A binder for this DUF2059 domain-containing protein from Methylobacteriaceae had to suit a mostly helical site where leucine, valine and phenylalanine lay among polar and charged side chains. The problem was to cover the greasy surface without cutting polar groups off from water or a partner. All structures and outcomes here were computed, not measured.

Target sequence: MKTTKAVLCLAAVLALPLAARADDNADKLAVATKLTEKTVLKNLDTGFGGALEKTVSTMPEGKAEKVRKEAKAEFDKQRKELLDGLSKQYADKFSLDELKELDKIYDDKTYQKFQAVNADPKSEVNLLSQAVVTRLLNMLTLAAASDQTGGAPGGLPGGMPTPAPTPTK

Starting minibinder, two helices joined by a loop: DDEEEEEEELEEAFSIAEVFFIAFLEFFLKNENSDGFDRGEAIIILTFIYKMFLRLVRKAIRAVRRRRRRRR

Predicted structure:
């Protein structure tokens, strides 16, 4: 029985991950950063721009410009913190090969079609969910208007910090 | 008086932040101008929107308190 060669091969295999770890971390951070930018942050940037303009649409131009400047400054600060934080977490939690696979998944034509069908405002898939979303947003808007009329200053929207949106009734 | 003006400024700042928060949710939840996203992305974005709301409110409170100190 030639068990000594098997032990040496096992030791060599264990040594390889240590060397790859050092190079992997720099490469992982770069891939994780690009993945985060093209997914989460792309959608966040679009939503911020639209929300800001809707918010200031009824304001005098001088006030609108002040609000834009203040909101943009805070958004840019928090966006950088989110990018840095997510990139580090993904680089820590995934291997380089897994991060590259995720990048391929987000570029996959079938996955892109799935996302496009879900996002298409004219598709029956999206229309099914839009009715629910519209109803929830209308309920939030009515609650906000009620608070503005001088009831108790409404509690913070969303209540306790939870990942879930406002619970359904 | 100064206390009444302070309350009005805080109420206005909170109202603006609340309108922005709901508008931000609306664009996000309706997928307007987006390619779509998965559940993990949605949780991250919703958390960010909530944290930004809190930061804008806190910033307004600090600005009002800073002006009150200067009037002494």
């Amino acid at each position: 029985m030639k068990t000594t060669k098997a032990v040496l091969c096992l030791a060599a295999v264990l040594a390889l991950p240590l060397a790859a770890r050092a190079d992997d971390n720099a490469d992982k951070l770069a891939v994780a950063t690009k993945l985060t930018e093209k997914t989460v942050l792309k959608n966040l940037d679009t939503g911020f721009g639209g929300a800001l303009e809707k918010t200031v649409s009824t304001m005098p131009e001088g006030k609108a410009e002040k609000v834009r400047k203040e909101a943009k400054a805070e958004f840019d600060k928090q966006r950088k913190e989110l990018l840095d934080g997510l990139s580090k977490q993904y680089a820590d939690k995934f291997s380089l090969d897994e991060l590259k696979e995720l990048d391929k998944i987000y570029d996959d034509k079938t996955y892109q079609k799935f996302q496009a069908v879900n996002a298409d405002p004219k598709s029956e898939v999206n229309l099914l969910s839009q009715a629910v979303v519209t109803r929830l947003l209308n309920m939030l808007t009515l609650a906000a208007a009620s608070d503005q009329t001088g009831g108790a200053p409404g509690g913070l929207p969303g209540g306790m910090p939870t990942p879930a949106p406002t619970p359904t009734k | 008086d100064d206390e009444e003006e302070e309350e009005e400024e805080l109420e206005e700042a909170f109202s603006i932040a609340e309108v922005f928060f709901i508008a931000f949710l609306e664009f996000f939840l309706k997928n307007e101008n987006s390619d779509g996203f998965d559940r993990g992305e949605a949780i991250i974005i919703l958390t960010f929107i909530y944290k930004m709301f809190l930061r804008l409110v806190r910033k307004a409170i600090r600005a009002v308190r800073r002006r009150r100190r200067r009037r002494r």

Each variant was made from, and compared with, the best design so far, called the incumbent. Changes always refer to binder residues.

The first variant combined F21L in helix 1 with D35E in the loop. F21 had no stable partner, while D35 formed a salt bridge with target K42. Once both were introduced, predicted binding stayed about level, and the incumbent remained. Neither new residue held a contact, but the pose shifted, and new salt bridges to target K63 and K66 may have offset those lost.

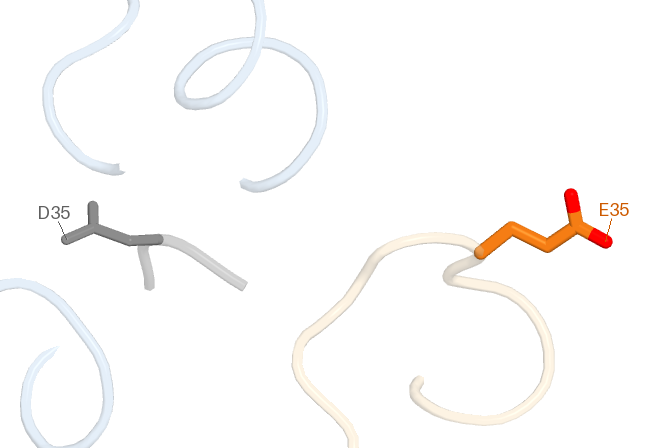
D35E, with the old binder laid onto the new pose, the old side chain gray and the new orange; target residues, blue in close-ups, are too distant to appear. Here and below, any dashes link polar atoms that lie close in one sampled model; the discussion ignores those that don't recur across predictions.

L25M altered a helix 1 leucine that grazed target L137 and L140, and I43F a helix 2 residue with no lasting contact. The pair amounted to a neutral change in predicted binding and was dropped. M25 rested against target L137 while binder E26 left it, perhaps an even trade.

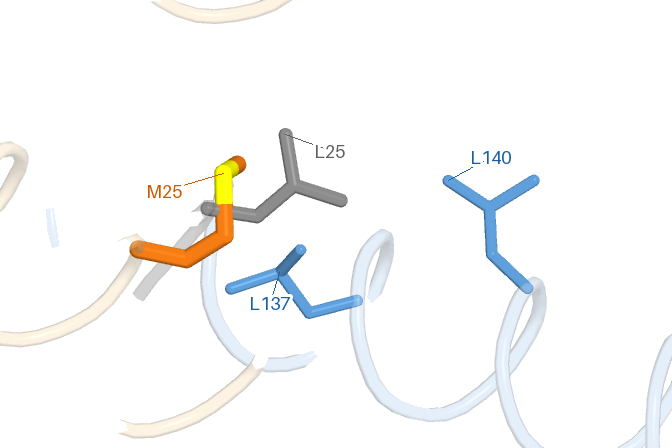
L25M beside target L137 and L140.

A23N replaced a helix 1 alanine lying against target A51 and K54, and F37I a loop residue that brushed target N43 and Q115. The prediction was a better binder, which became the incumbent. N23 kept the alanine's contacts and hydrogen-bonded to target T55, while I37 settled against target N43. Pairing an amide with a hydroxyl plausibly helped, though neither change was tested alone.

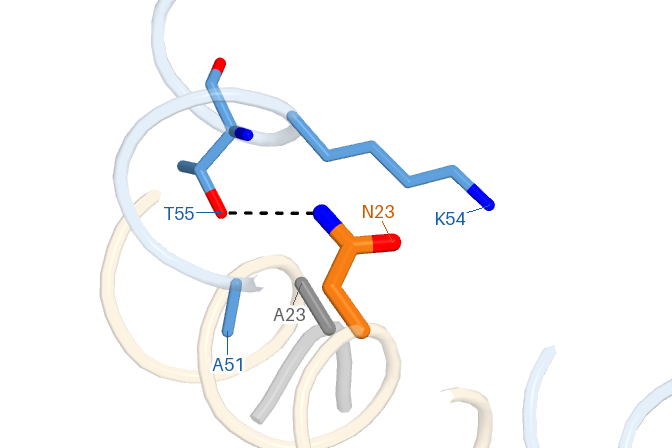
A23N with target A51, K54 and T55.

E7K, L10M and F20R all fell in helix 1, where only F20 of the three engaged the target, at F48, A51 and L52. They weakened predicted binding severely and were discarded. No reliable pose emerged, possibly because arginine brought a charge into a nonpolar patch.

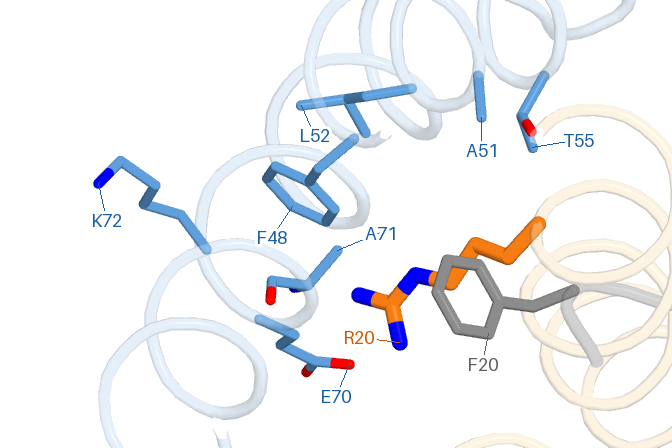
F20R among target residues including F48, A51, L52 and T55.

E7K returned with F14K and E18R, also in helix 1. E7 and F14 lacked regular partners, while E18 touched target L156 and sat near the like-charged D147. With these changes, the modelled interaction persisted much as before, and they were not kept. The lysines found no partner and R18 only skimmed target A144 and Q148, so relieving the repulsion apparently mattered little.

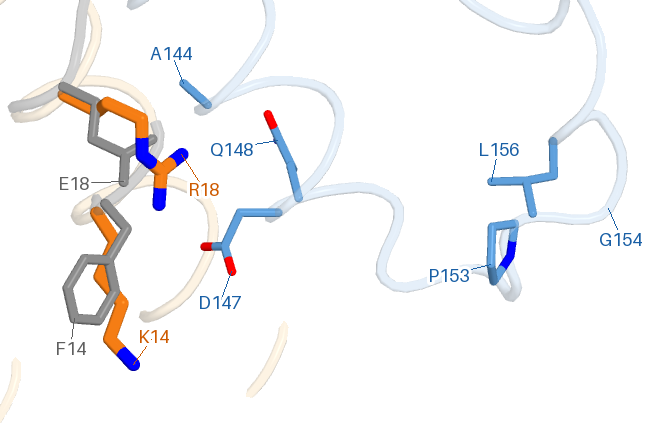
E18R and F14K, with target residues including A144, D147, Q148 and L156.

F20N came with E26R in helix 1 and R55K in helix 2. F20 lay on target F48, A51 and L52; E26 bridged to target K54 and touched L137; R55 bridged to target E74 and touched Q78. The set was a large downgrade in predicted binding and was rejected. The binder could not be placed confidently. A polar amide on the greasy patch, or a positive charge facing target K54, could have been responsible.

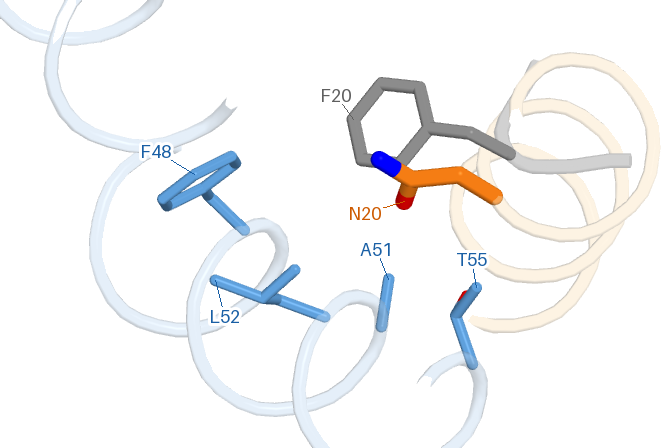
F20N with target F48, A51, L52 and T55.

F27W and N33A in helix 1 accompanied G36A in the loop. F27 lay against target T46 and G47, N33 grazed target T46 and A119, and G36 grazed target N43, Q115 and A119. This was computed to be a far better binder and became the incumbent. In a shifted pose, W27 covered target N43 and G47, and A33 brushed target S129 and V133. A36 met target N118 and A119 and made a backbone hydrogen bond to Q115, while binder S34 bonded to target N118. The broad indole may have suited the flat surface at a glycine, and the loop seemed better anchored.

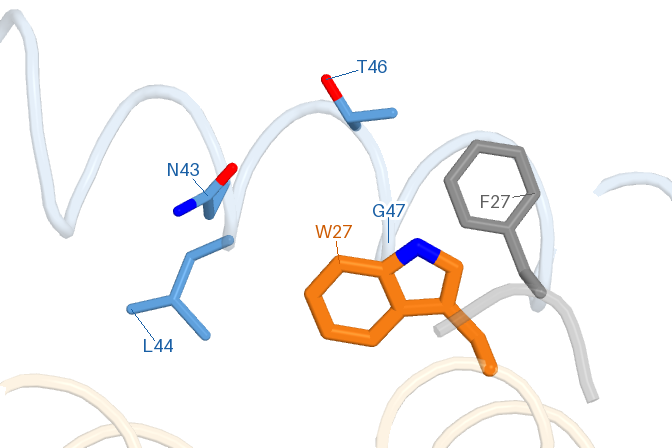
F27W with target N43, L44, T46 and G47.

F24S in helix 1 was joined by E41H and F48I in helix 2. F24 covered target L44, G47, F48 and A51, and E41 touched target T39 and V40 and hydrogen-bonded to N43. Binder F48 sat among target L44, F75, Q78, R79 and L82. The changes sharply weakened predicted binding and were dropped. No trustworthy pose remained; removing both rings probably cost much hydrophobic burial.

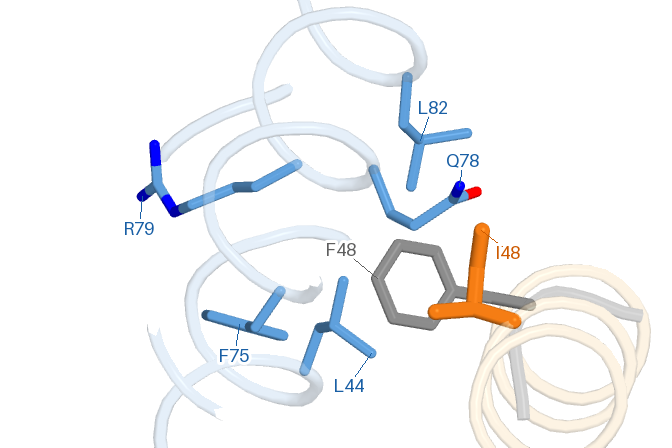
Binder F48I with target L44, F75, Q78, R79 and L82.

F20M, E26Y and F48L replaced, respectively, the ring on target F48, A51, L52 and T55, the acid paired with target K54, and the ring beside target F75. Once they were introduced, the predicted interaction weakened greatly, and the incumbent stood. M20 kept its neighbours, but Y26 traded the salt bridge for target M160, and L48 no longer reached target R79. Either loss could have contributed.

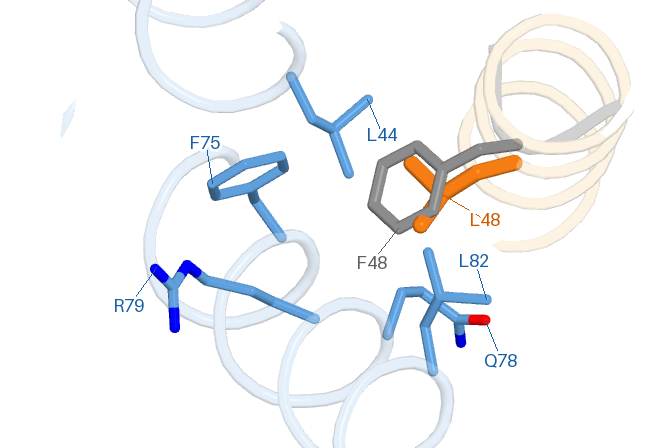
Binder F48L with target L44, F75, Q78, R79 and L82.

A36V enlarged the loop residue at target Q115, N118 and A119, and M52R replaced a helix 2 methionine resting on target F48, A71 and F75. The pair was a steep downgrade in modelled binding and was discarded. V36 lost target N118, and R52 merely brushed target Q78, suggesting that its charge did not suit the methionine's nonpolar seat.

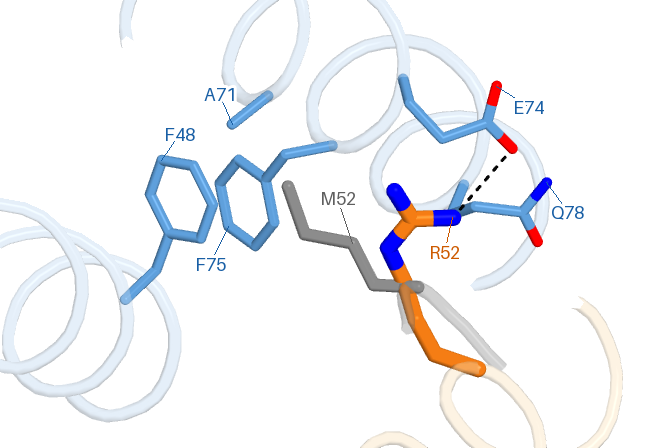
M52R with target F48, A71, E74, F75 and Q78.

I16T and K30E lay in helix 1, where I16 touched target M59 and V67 and K30 hydrogen-bonded to target Q130. The prediction was a worse binder, which was not kept. T16 lost target M59, and E30 still touched target Q130 but without the bond, perhaps because a carboxylate cannot donate one as lysine does.

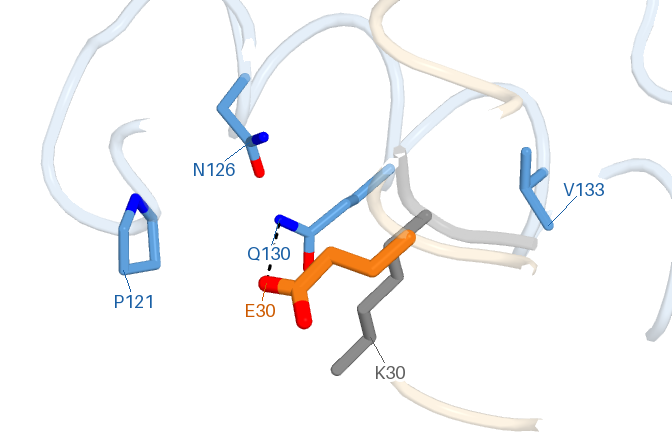
K30E with target P121, N126, Q130 and V133.

L29N replaced a helix 1 leucine on target V133, and M52F the methionine on target F48, A71 and F75. Together they weakened predicted binding and were dropped. N29 touched target Q130 and V133, and F52 met target F48, E74, F75 and Q78, while binder F20, W27 and S34 each lost an existing contact. A rigid ring may have nudged the binder, or the amide may have matched valine poorly.

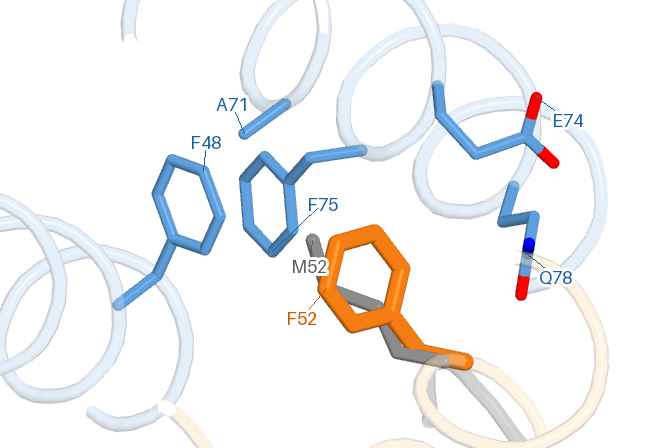
M52F, with the old binder laid onto the new pose, beside target F48, A71, E74, F75 and Q78.

E26D shortened the acid paired with target K54, D38F replaced a loop residue hydrogen-bonded to target Y106 and Y111, and M52Q altered the methionine on target F48, A71 and F75. With these in place, the computed interaction was far weaker, and the incumbent stayed. The pose shifted, with D26 keeping its bridge, F38 lying on target F114 and N118, and Q52 bonding to target A71 and Q78. Those gains apparently could not repay the lost tyrosine bonds and nonpolar contact.

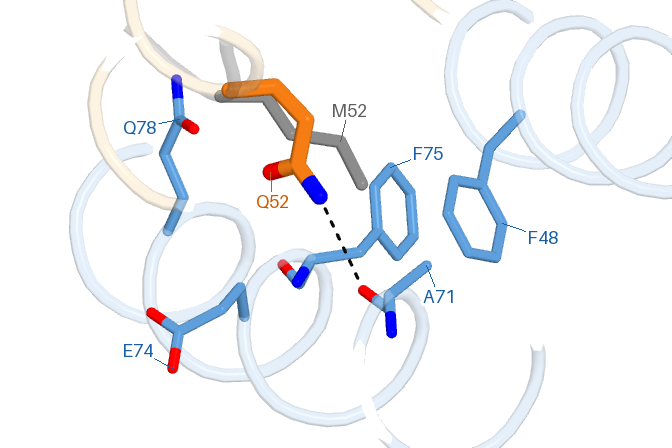
M52Q, with the old binder laid onto the new pose, beside target F48, A71, E74, F75 and Q78.

M52L changed the same methionine, alongside R62E at a helix 2 position with no stable partner. The pair was an upgrade in predicted binding and was carried forward. Binder L52 lay on target F48, E74 and F75, with a backbone hydrogen bond to Q78, while E62 stayed unengaged. A compact aliphatic side chain probably fitted well, although the charge reversal could also have contributed.

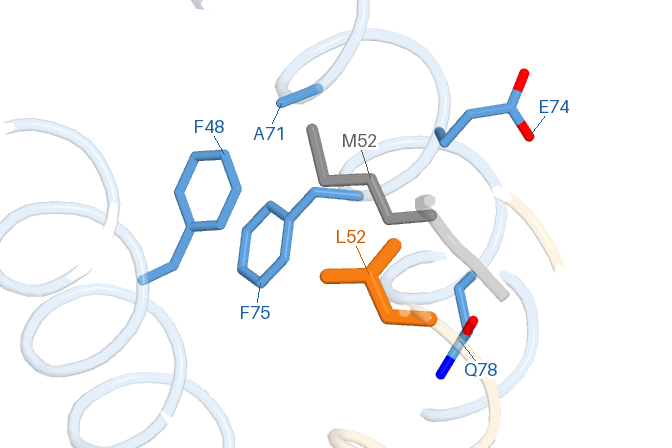
M52L with target F48, A71, E74, F75 and Q78.

E6Q and N31V changed helix 1 residues with little or no target contact, and I44T a helix 2 residue on target V40, L82 and L86. The set was predicted to be about neutral and was not adopted. Q6 and V31 held no contacts, and T44 lost target L86, possibly balanced by binder I37 regaining target N43.

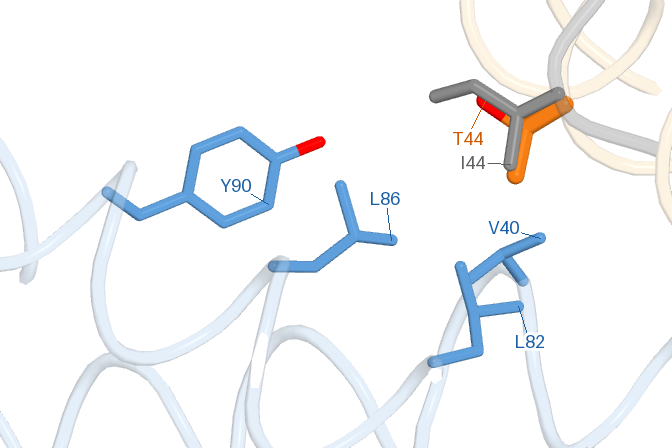
I44T with target V40, L82, L86 and Y90.

V19I and F20L in helix 1 came with D35G in the loop. V19 grazed target T55, F20 covered target F48, A51, L52 and T55, and D35 bonded through its backbone to target N118. The changes improved predicted binding, giving a new incumbent. I19 pressed against target T55, L20 kept all but target F48, and G35 preserved the bond, which needed no side chain. The adjacent aliphatic residues may have fitted more snugly around the threonine.

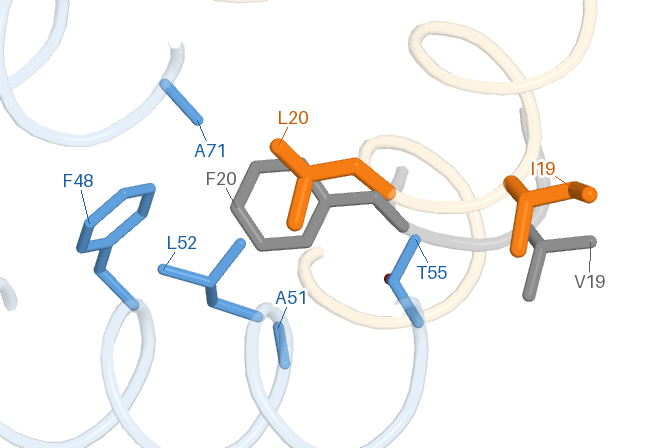
F20L and V19I with target F48, A51, L52, T55 and A71.

E12D and I16T in helix 1 accompanied K51N in helix 2. E12 bridged to target K63, I16 touched target M59 and V67, and K51 skimmed target Q78. Once they were introduced, the predicted interaction was essentially unaltered, and the incumbent remained. Each new residue kept those contacts. This hinted that K30E had been the costlier change when paired with I16T, although T16 had lost target M59 on that occasion.

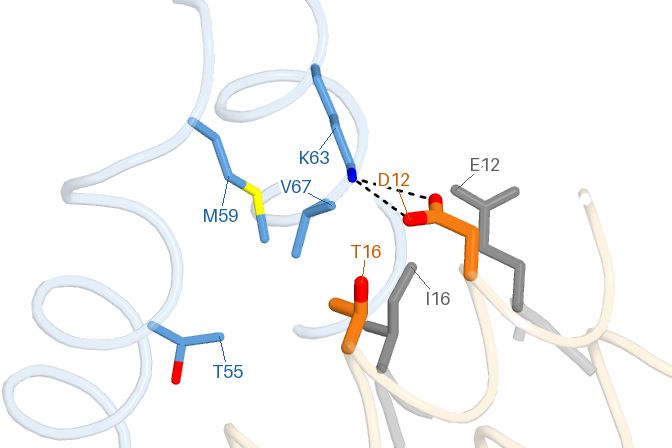
I16T and E12D with target T55, M59, K63 and V67.

The best design overall carried V19I, F20L, A23N, F27W, N33A, D35G, G36A, F37I, M52L and R62E. It was predicted to bind far better than the start, through a confidently modelled interface.

Final sequence: DDEEEEEEELEEAFSIAEILFINFLEWFLKNEASGAIDRGEAIIILTFIYKLFLRLVRKAIEAVRRRRRRRR

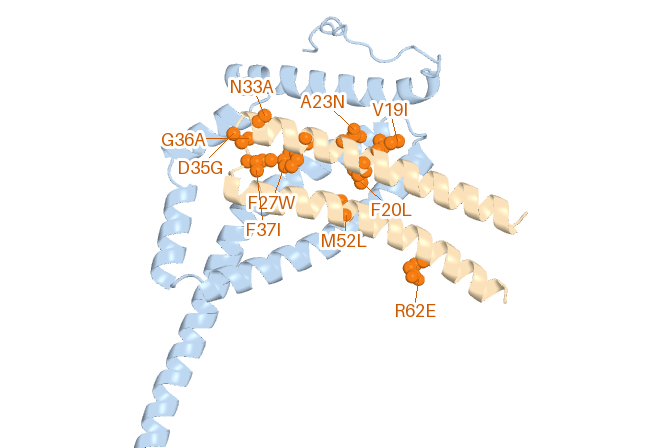
The whole final complex, with the target pale blue, the binder pale orange and side chains that differ from the start as orange spheres.

The predictions favored a nonpolar core, with phenylalanines at binder positions 24 and 48 and leucines at 20 and 52, covering target L44, F48, A51, L52, F75 and L82. Around it they favored isoleucine at binder 19 and asparagine at 23 facing target T55, tryptophan at 27 over target G47, and small loop residues at 35 and 36 beside target N118. The best design also kept an acid at 26 for target K54, lysine at 30 near target Q130 and T134, aspartate at 38 for target Y106 and Y111, and arginine at 55 for target E74.

They disfavored variants with polar or charged residues at binder 20 or 52, a ring at 52, or no ring at 24 or 48, while changes away from the interface generally seemed to matter little. Because every variant combined changes, these preferences remained inferences about any single position.